Designing a minibinder against a bacterial zinc-finger protein

The target was a zinc-finger domain-containing protein from Pseudomonadota, and the sequence used may be just one domain of it.

Target sequence: MSARRSSVITTIQVDADVEEVACDGGGAYGHPLVYLPFGKKDTVVCYYCGRRFQRRSSKLPERKAH

The site included target strand residues L36, V45 and R52, loop residues K41, Y47, Y48 and C49, and an N-terminal stretch containing R4, R5, V8 and I9. The binder had 93 residues in three helices and served as the first lead.

Starting binder: SSSPAALAKIRAAAQPATAILRPNLIARIRAMKAQGFSEDEIKEDIRETIELAAEQFADNNAGDDPDLREVVFEEFDEFLEEMEEIIDEIMNQ

The two are predicted to dock like this:
């Protein structure tokens, strides 16, 4: 129910054309390196550290098919 | 159906992942509490995080195999139940 405050909780932004991210925990945790493909999703989560990665909405280029 | 060995391998990989994820999510829960999020907001955020993590783990480790994916989702569902109990405990402190 709420206004999602995920913009207040750190979410790492990446460019819209990034197809996957690599995560090793940002140093402190030292978890195994993992590659996290977006696929058709715009948000992925590392299943070791819980970091959330979100592709930018790409400045709305999707309407060009017209 | 997937072999018992393949199912055991997926379970053996998922359990260490959730064990590492647990303290990281506890830190996230405590940070959200300190920022004034309600228990319901925290539970929703944690559920979404775990669901996205489970889907990613399944994509990376189980591919399109429905039996392997089911094991992944069972492991992460059990983990979500544990985290919801932890949220209740933290919010009552």
């Amino acid at each position: 129910m709420s206004a999602r405050r995920s913009s207040v909780i750190t979410t790492i932004q990446v460019d819209a054309d990034v197809e996957e991210v690599a995560c090793d925990g940002g140093g402190a945790y030292g978890h195994p390196l993992v590659y996290l493909p977006f696929g058709k999703k715009d948000t992925v989560v590392c299943y070791y550290c819980g970091r959330r990665f979100q592709r930018r909405s790409s400045k709305l280029p999707e309407r060009k098919a017209h | 159906s997937s072999s018992p060995a393949a199912l055991a391998k997926i379970r053996a990989a998922a359990q260490p992942a959730t064990a590492i994820l647990r303290p990281n999510l506890i830190a996230r829960i405590r940070a959200m509490k300190a920022q004034g999020f309600s228990e319901d907001e925290i539970k929703e955020d944690i559920r979404e995080t775990i669901e996205l993590a489970a889907e990613q783990f399944a994509d990376n480790n189980a591919g399109d195999d429905p039996d392997l994916r089911e094991v992944v989702f069972e492991e992460f569902d059990e983990f979500l139940e544990e985290m919801e109990e932890i949220i209740d405990e933290i919010m009552n402190q």

All structures and effects described here came from a prediction model, not from measurement, and real binding may differ. Each mutant was built on the current lead and compared with it. Substitutions always refer to the binder.

Mutant 1. E41K+Q56N changed two residues in helix 2. E41 grazed target R5, while Q56 lay against target L36, V44 and Y47 and hydrogen-bonded to the backbone of P37. Predicted affinity stayed about level, and the pair was not kept. K41 made no lasting contact. The shorter N56 lost L36 but found a backbone hydrogen bond at target V45, perhaps trading one interaction for another of similar worth.

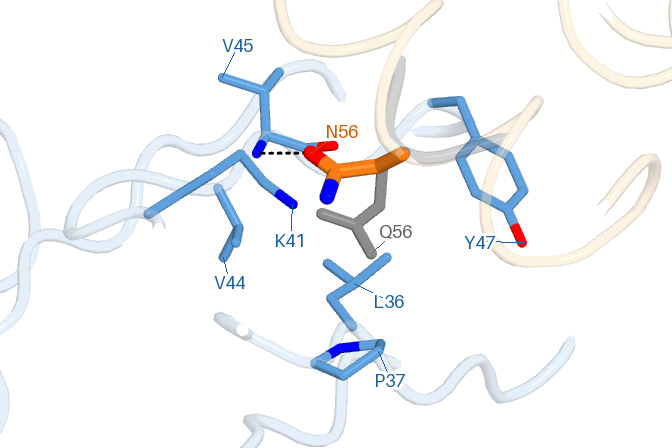
Q56N is shown with target L36, P37, V44, V45 and Y47, with the old side chain gray, the new one orange and target residues blue. Throughout, dashed lines are the polar contacts of just the one model drawn; a bond that most other predictions lack is treated as absent in the text.

Mutant 2. A53Q+F57L altered helix 2 where A53 sat against target V45 and Y47, and F57 also met Y47. Computed binding went down sharply, and the model could not place the binder reliably. Glutamine may have been too large for the alanine's space, or leucine a poor replacement for an aromatic ring. The two effects could not be separated, and both substitutions were dropped.

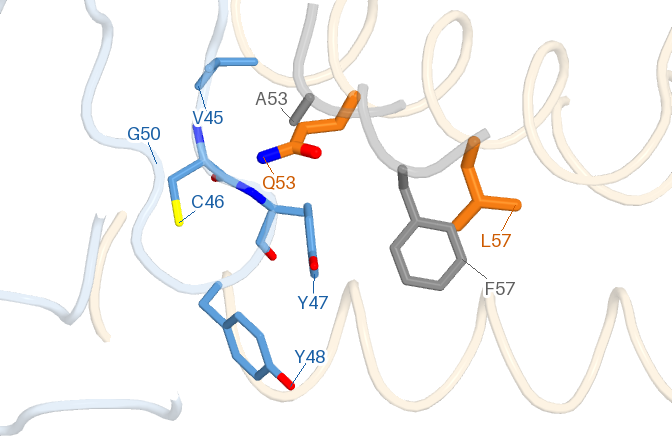
A53Q+F57L is shown with target V45, C46, Y47, Y48 and G50.

Mutant 3. Q56V replaced the helix 2 glutamine that touched target L36, V44 and Y47 and bonded to the P37 backbone. This was predicted to strengthen binding, and the mutant became the current lead. V56 kept the nonpolar contacts without the hydrogen bond, while binder N60 lost its packing against Y47. A compact hydrocarbon probably suited this greasy patch better than a flexible amide, which must shed water to be buried.

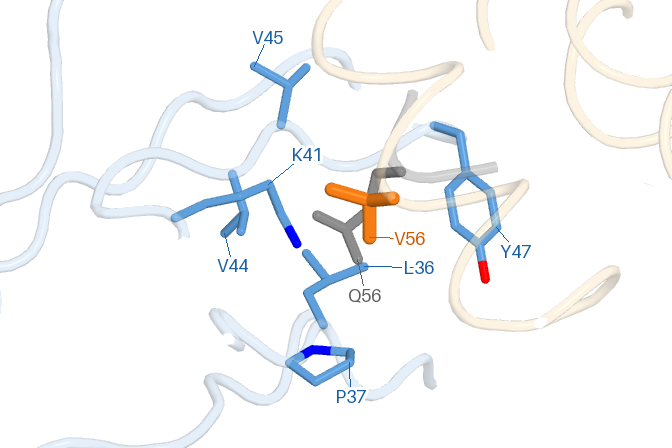
Q56V is shown among target L36, P37, V44 and Y47.

Mutant 4. A17V enlarged a helix 1 residue that rested on target Y48. Computed binding hardly moved, so alanine stayed. V17 reached both Y47 and Y48, but binder F76 lost its contact with Y47. The gain and the loss may have cancelled.

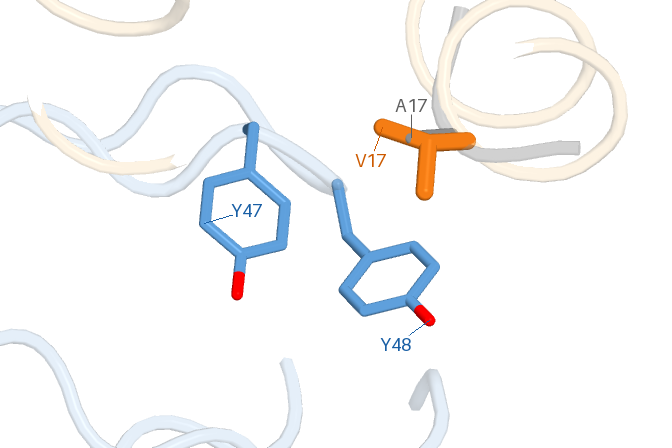
A17V is shown beside target Y47 and Y48.

Mutant 5. R28N+V56Q combined a helix 1 substitution with a return to glutamine at 56. R28 touched target I9 and lay near the like-charged R52, while V56 covered target L36, V44 and Y47. Predicted affinity decreased, and the current lead stood. N28 only brushed I9, and Q56 regained its bond to the P37 backbone. Since valine had outperformed glutamine in mutant 3, the reversal could account for the decline, leaving the effect of R28N uncertain.

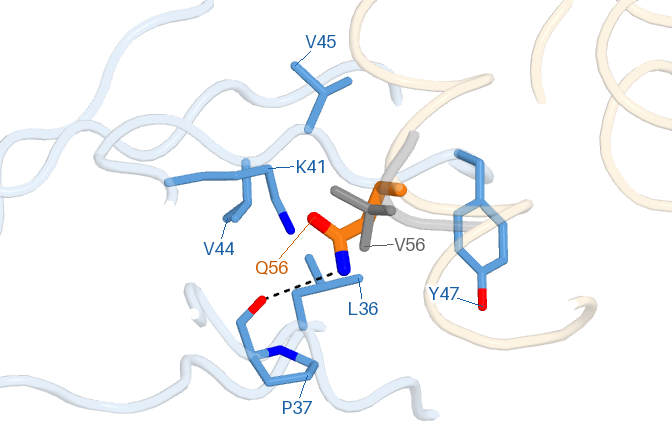
V56Q is shown with target L36, P37, V44 and Y47.

Mutant 6. N60Q lengthened a helix 2 amide that hydrogen-bonded to target Y47 and the backbone of Y35. The substitution was predicted to weaken binding greatly and was discarded. Q60 kept both bonds and also leaned on Y47, so the contacts did not explain the result. Possibly the extra methylene group could be accommodated only with strain.

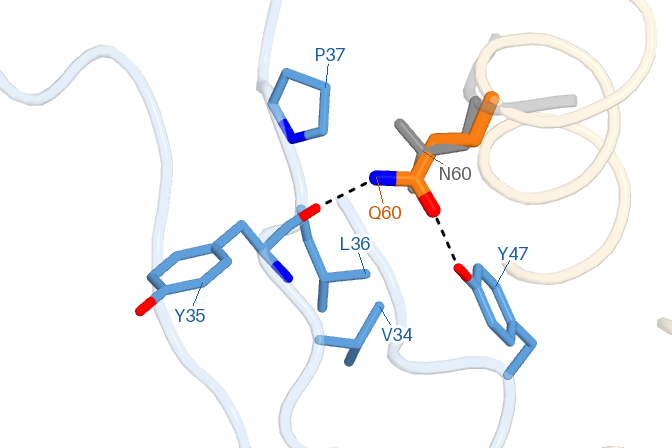
N60Q is shown near target V34, Y35, L36 and Y47.

Mutant 7. E48K reversed a charge in helix 2, where E48 made only slight contact with target R52 in the current lead. Computed binding went down steeply, and glutamate was retained. K48 put a positive charge next to that arginine, and binder R28 lost its contact with target I9. Repulsion was the likely cause, a reminder that charges act even where side chains scarcely meet.

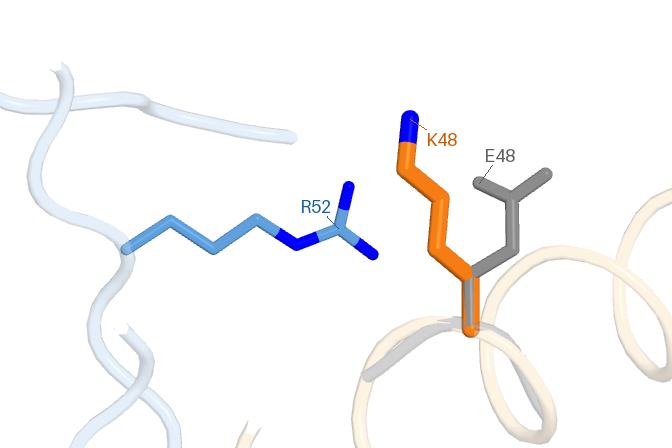
E48K is shown opposite target R52.

Mutant 8. L21K changed a helix 1 leucine that nestled against target Y47, Y48 and C49, with a backbone-to-backbone hydrogen bond to Y48. A large decrease in predicted affinity followed, and the substitution was rejected. No dependable bound arrangement emerged. Lysine presumably brought a charge into a spot suited to hydrocarbon, where losing its surrounding water would be costly.

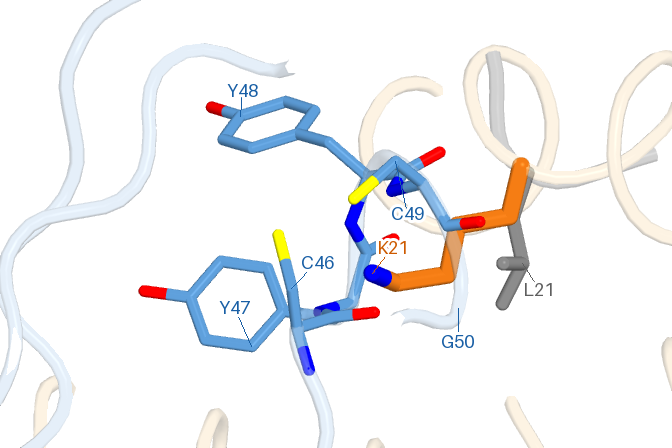
L21K, overlaid on the pose of the current lead, is shown with target Y47, Y48 and C49.

Mutant 9. F37W enlarged the aromatic residue in the loop after helix 1, which only skimmed target R5 and V8. Predicted affinity was essentially unchanged, and phenylalanine remained. W37 settled against R5 and I9. There appeared to be room for the larger ring, but closer contact brought no evident benefit.

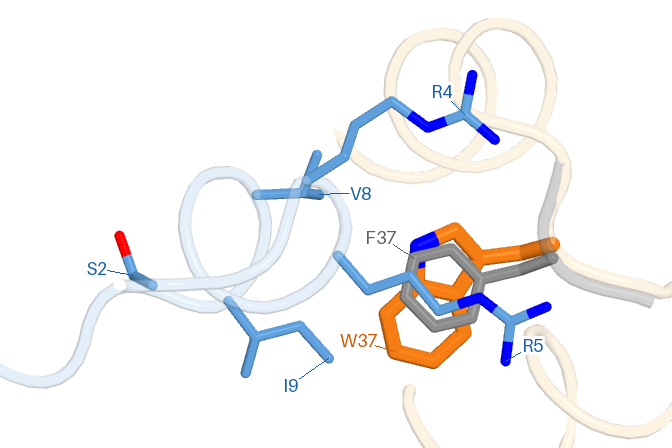
F37W is shown with target R4, R5, V8 and I9.

Mutant 10. M32L exchanged one hydrophobic residue for another in helix 1, where M32 touched target I9. It made little difference to computed binding and was not adopted. L32 met target V8 instead, and the two nonpolar contacts were probably of comparable value.

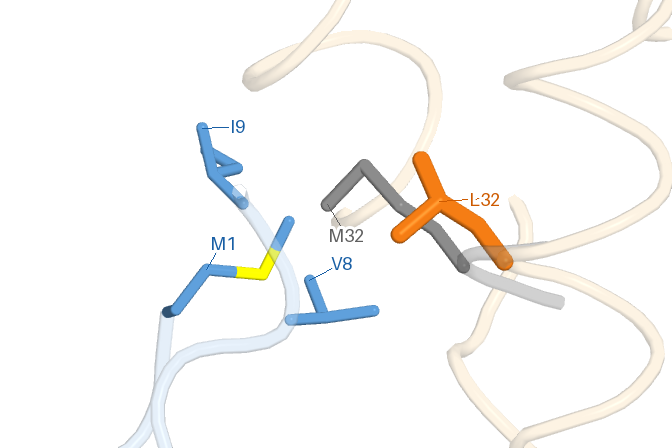
M32L is shown with target M1, V8 and I9.

Mutant 11. R28D+Q35N shortened two helix 1 side chains. R28 lay against target I9 with its charge near R52, and Q35 touched target V8. Predicted affinity increased, making this mutant the current lead. D28 and N35 kept the I9 and V8 contacts, and the like-charge pairing disappeared. In the binder's loop, G36 gained a backbone hydrogen bond to target R4 and F37 closed onto R4 and V8, although V56 lost target V44. An acid plausibly suited this arginine-rich surface, but neither substitution was tested alone, so the credit belonged to the pair.

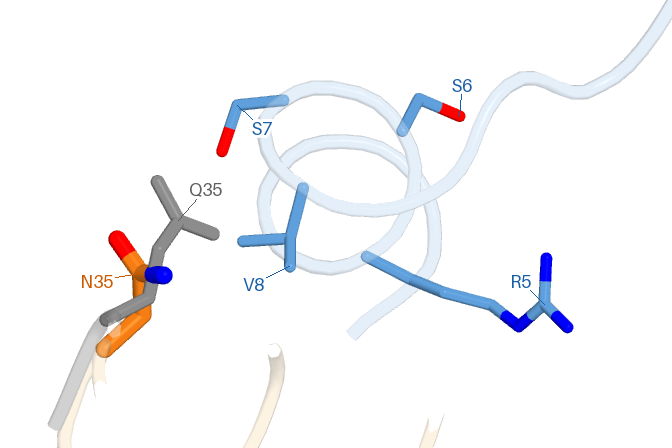
Q35N is shown near target R5, S6, S7 and V8.

Mutant 12. E41R+E48K made two helix 2 acids basic. In the current lead, E41 touched target M1 and formed a salt bridge with R4, while E48 formed one with R52. Computed binding went down by a wide margin, and neither substitution was kept. R41 now faced target R5, K48 faced R52, and the binder's loop lost its hold on R4. Repulsion again seemed likely. E48K alone had been very damaging on the previous lead, so the share due to E41R was unclear, especially as mutant 1 had tolerated lysine at 41.

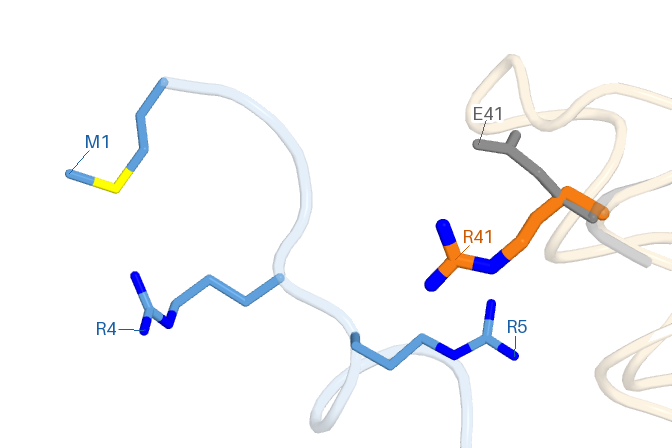
E41R is shown with target M1, R4 and R5.

Mutant 13. E44D+N61H altered helix 2 at E44, which had no persistent target contact, and at N61, which just reached target Y47. The pair was predicted to leave binding much as it was and was set aside. D44 stayed clear of the target, while H61 lay against Y47. This added ring contact, at the edge of the site, apparently contributed little.

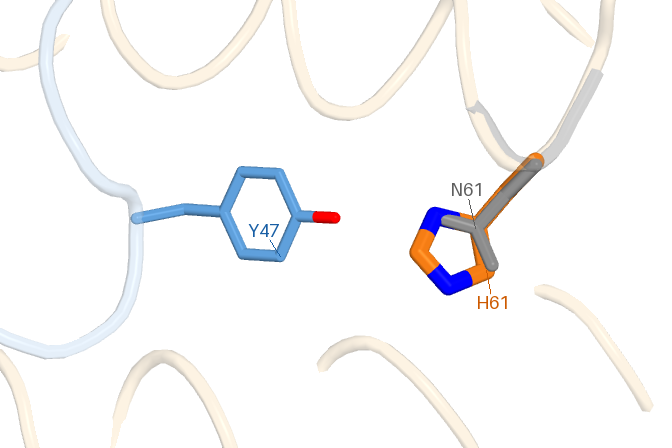
N61H is shown beside target Y47.

Mutant 14. E84M replaced a helix 3 acid that had no regular contact with the target. Computed binding held steady, and the current lead was unchanged. M84 made no stable contact either, so its hydrophobic side chain presumably had nothing on the target to cover.

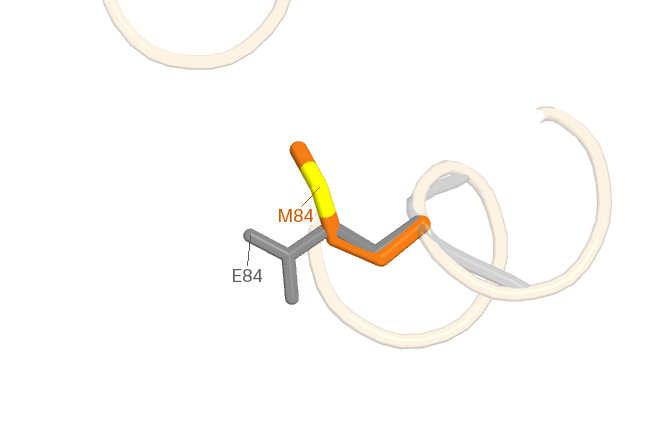
E84M is shown with no target residue near enough to draw.

Mutant 15. I20M+E70R paired a substitution in helix 1, where I20 touched target H31 and Y48, with one in helix 3, where E70 lay outside the interface. Predicted affinity showed no clear shift, and neither was carried forward. M20 met the same rings as isoleucine and R70 remained out of contact, which probably left the interface much the same.

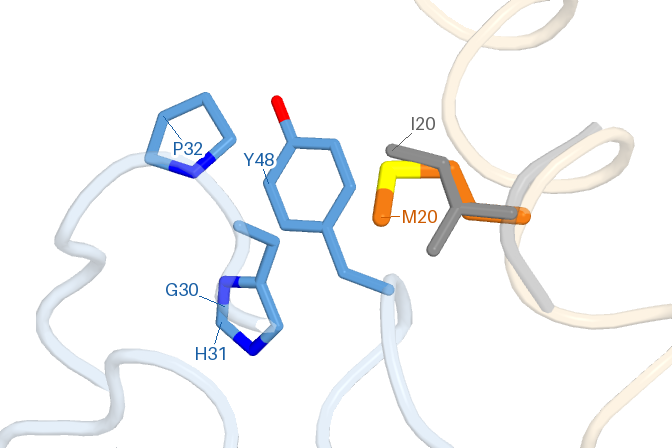
I20M is shown with target G30, H31, P32 and Y48.

Mutant 16. E74R reversed the charge of a helix 3 residue that did not consistently touch the target. The effect on computed binding was negligible, so glutamate stayed. R74 also found no partner. Unlike the reversal at 48, this one was probably too far from the target's arginines to matter.

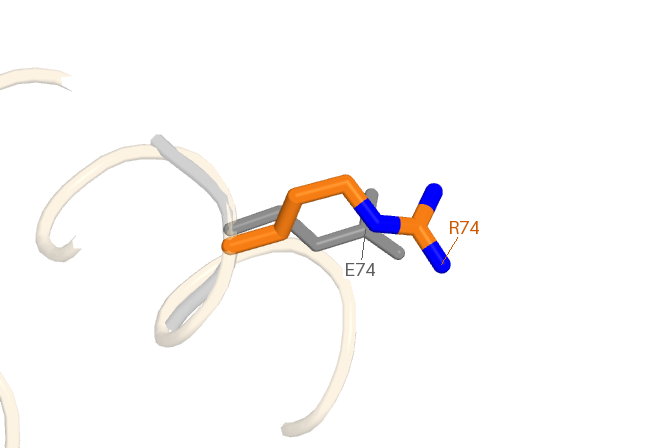
E74R is shown without target residues, since none lay close enough.

Mutant 17. I20M was made alone, replacing the isoleucine that lay against target H31 and Y48. Predicted affinity remained about the same, and the substitution was not taken up. M20 preserved both contacts, suggesting that a branched or an unbranched nonpolar side chain could serve here.

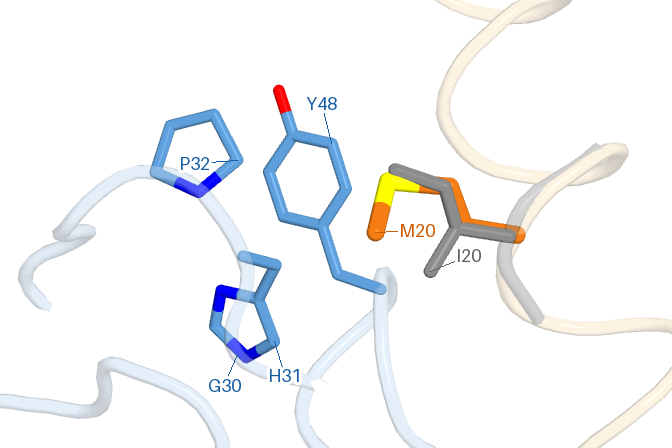
I20M is shown next to target H31, P32 and Y48.

The best design overall was mutant 11, which carried R28D+Q35N+Q56V relative to the start. Its predicted binding was far stronger than that of the starting binder, and its interface was modelled with confidence.

Final binder: SSSPAALAKIRAAAQPATAILRPNLIADIRAMKANGFSEDEIKEDIRETIELAAEVFADNNAGDDPDLREVVFEEFDEFLEEMEEIIDEIMNQ

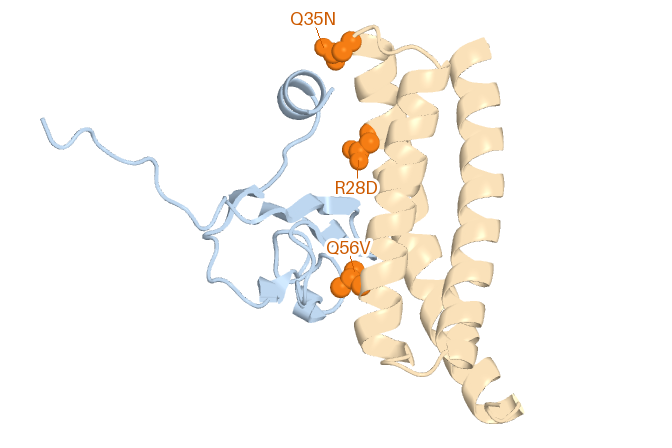
The whole final complex is shown with the target pale blue, the binder pale orange and the side chains that differ from the start as orange spheres.

The predictions favored, first, a close nonpolar fit around target Y47, Y48 and C49. Binder L21 met all three, supported at the tyrosines by A17, I20, A53, F57 and F76. Valine was preferred to glutamine at binder 56, beside target L36 and Y47. Binder N60 supplied hydrogen bonds to target Y35 and Y47, and its short amide was strongly preferred to the longer one. Binder N24 bonded to the target Y48 backbone, though it was never varied.

Second, the predictions favored acids facing the target's basic residues. In the final model, binder E41 paired with target R4, D45 with R5, E48 with R52 and D59 with K41, with the evidence clearest for E48. Binder D28 and N35, favored as a pair, joined M32 and F37 in covering target V8 and I9.

The changes to avoid, on these predictions, were lysine at binder 21 or 48, glutamine at 60, and the combination A53Q+F57L. Larger side chains at 17, 37 and 61 added contact without a clear gain in computed binding, and substitutions away from the interface offered no evident advantage.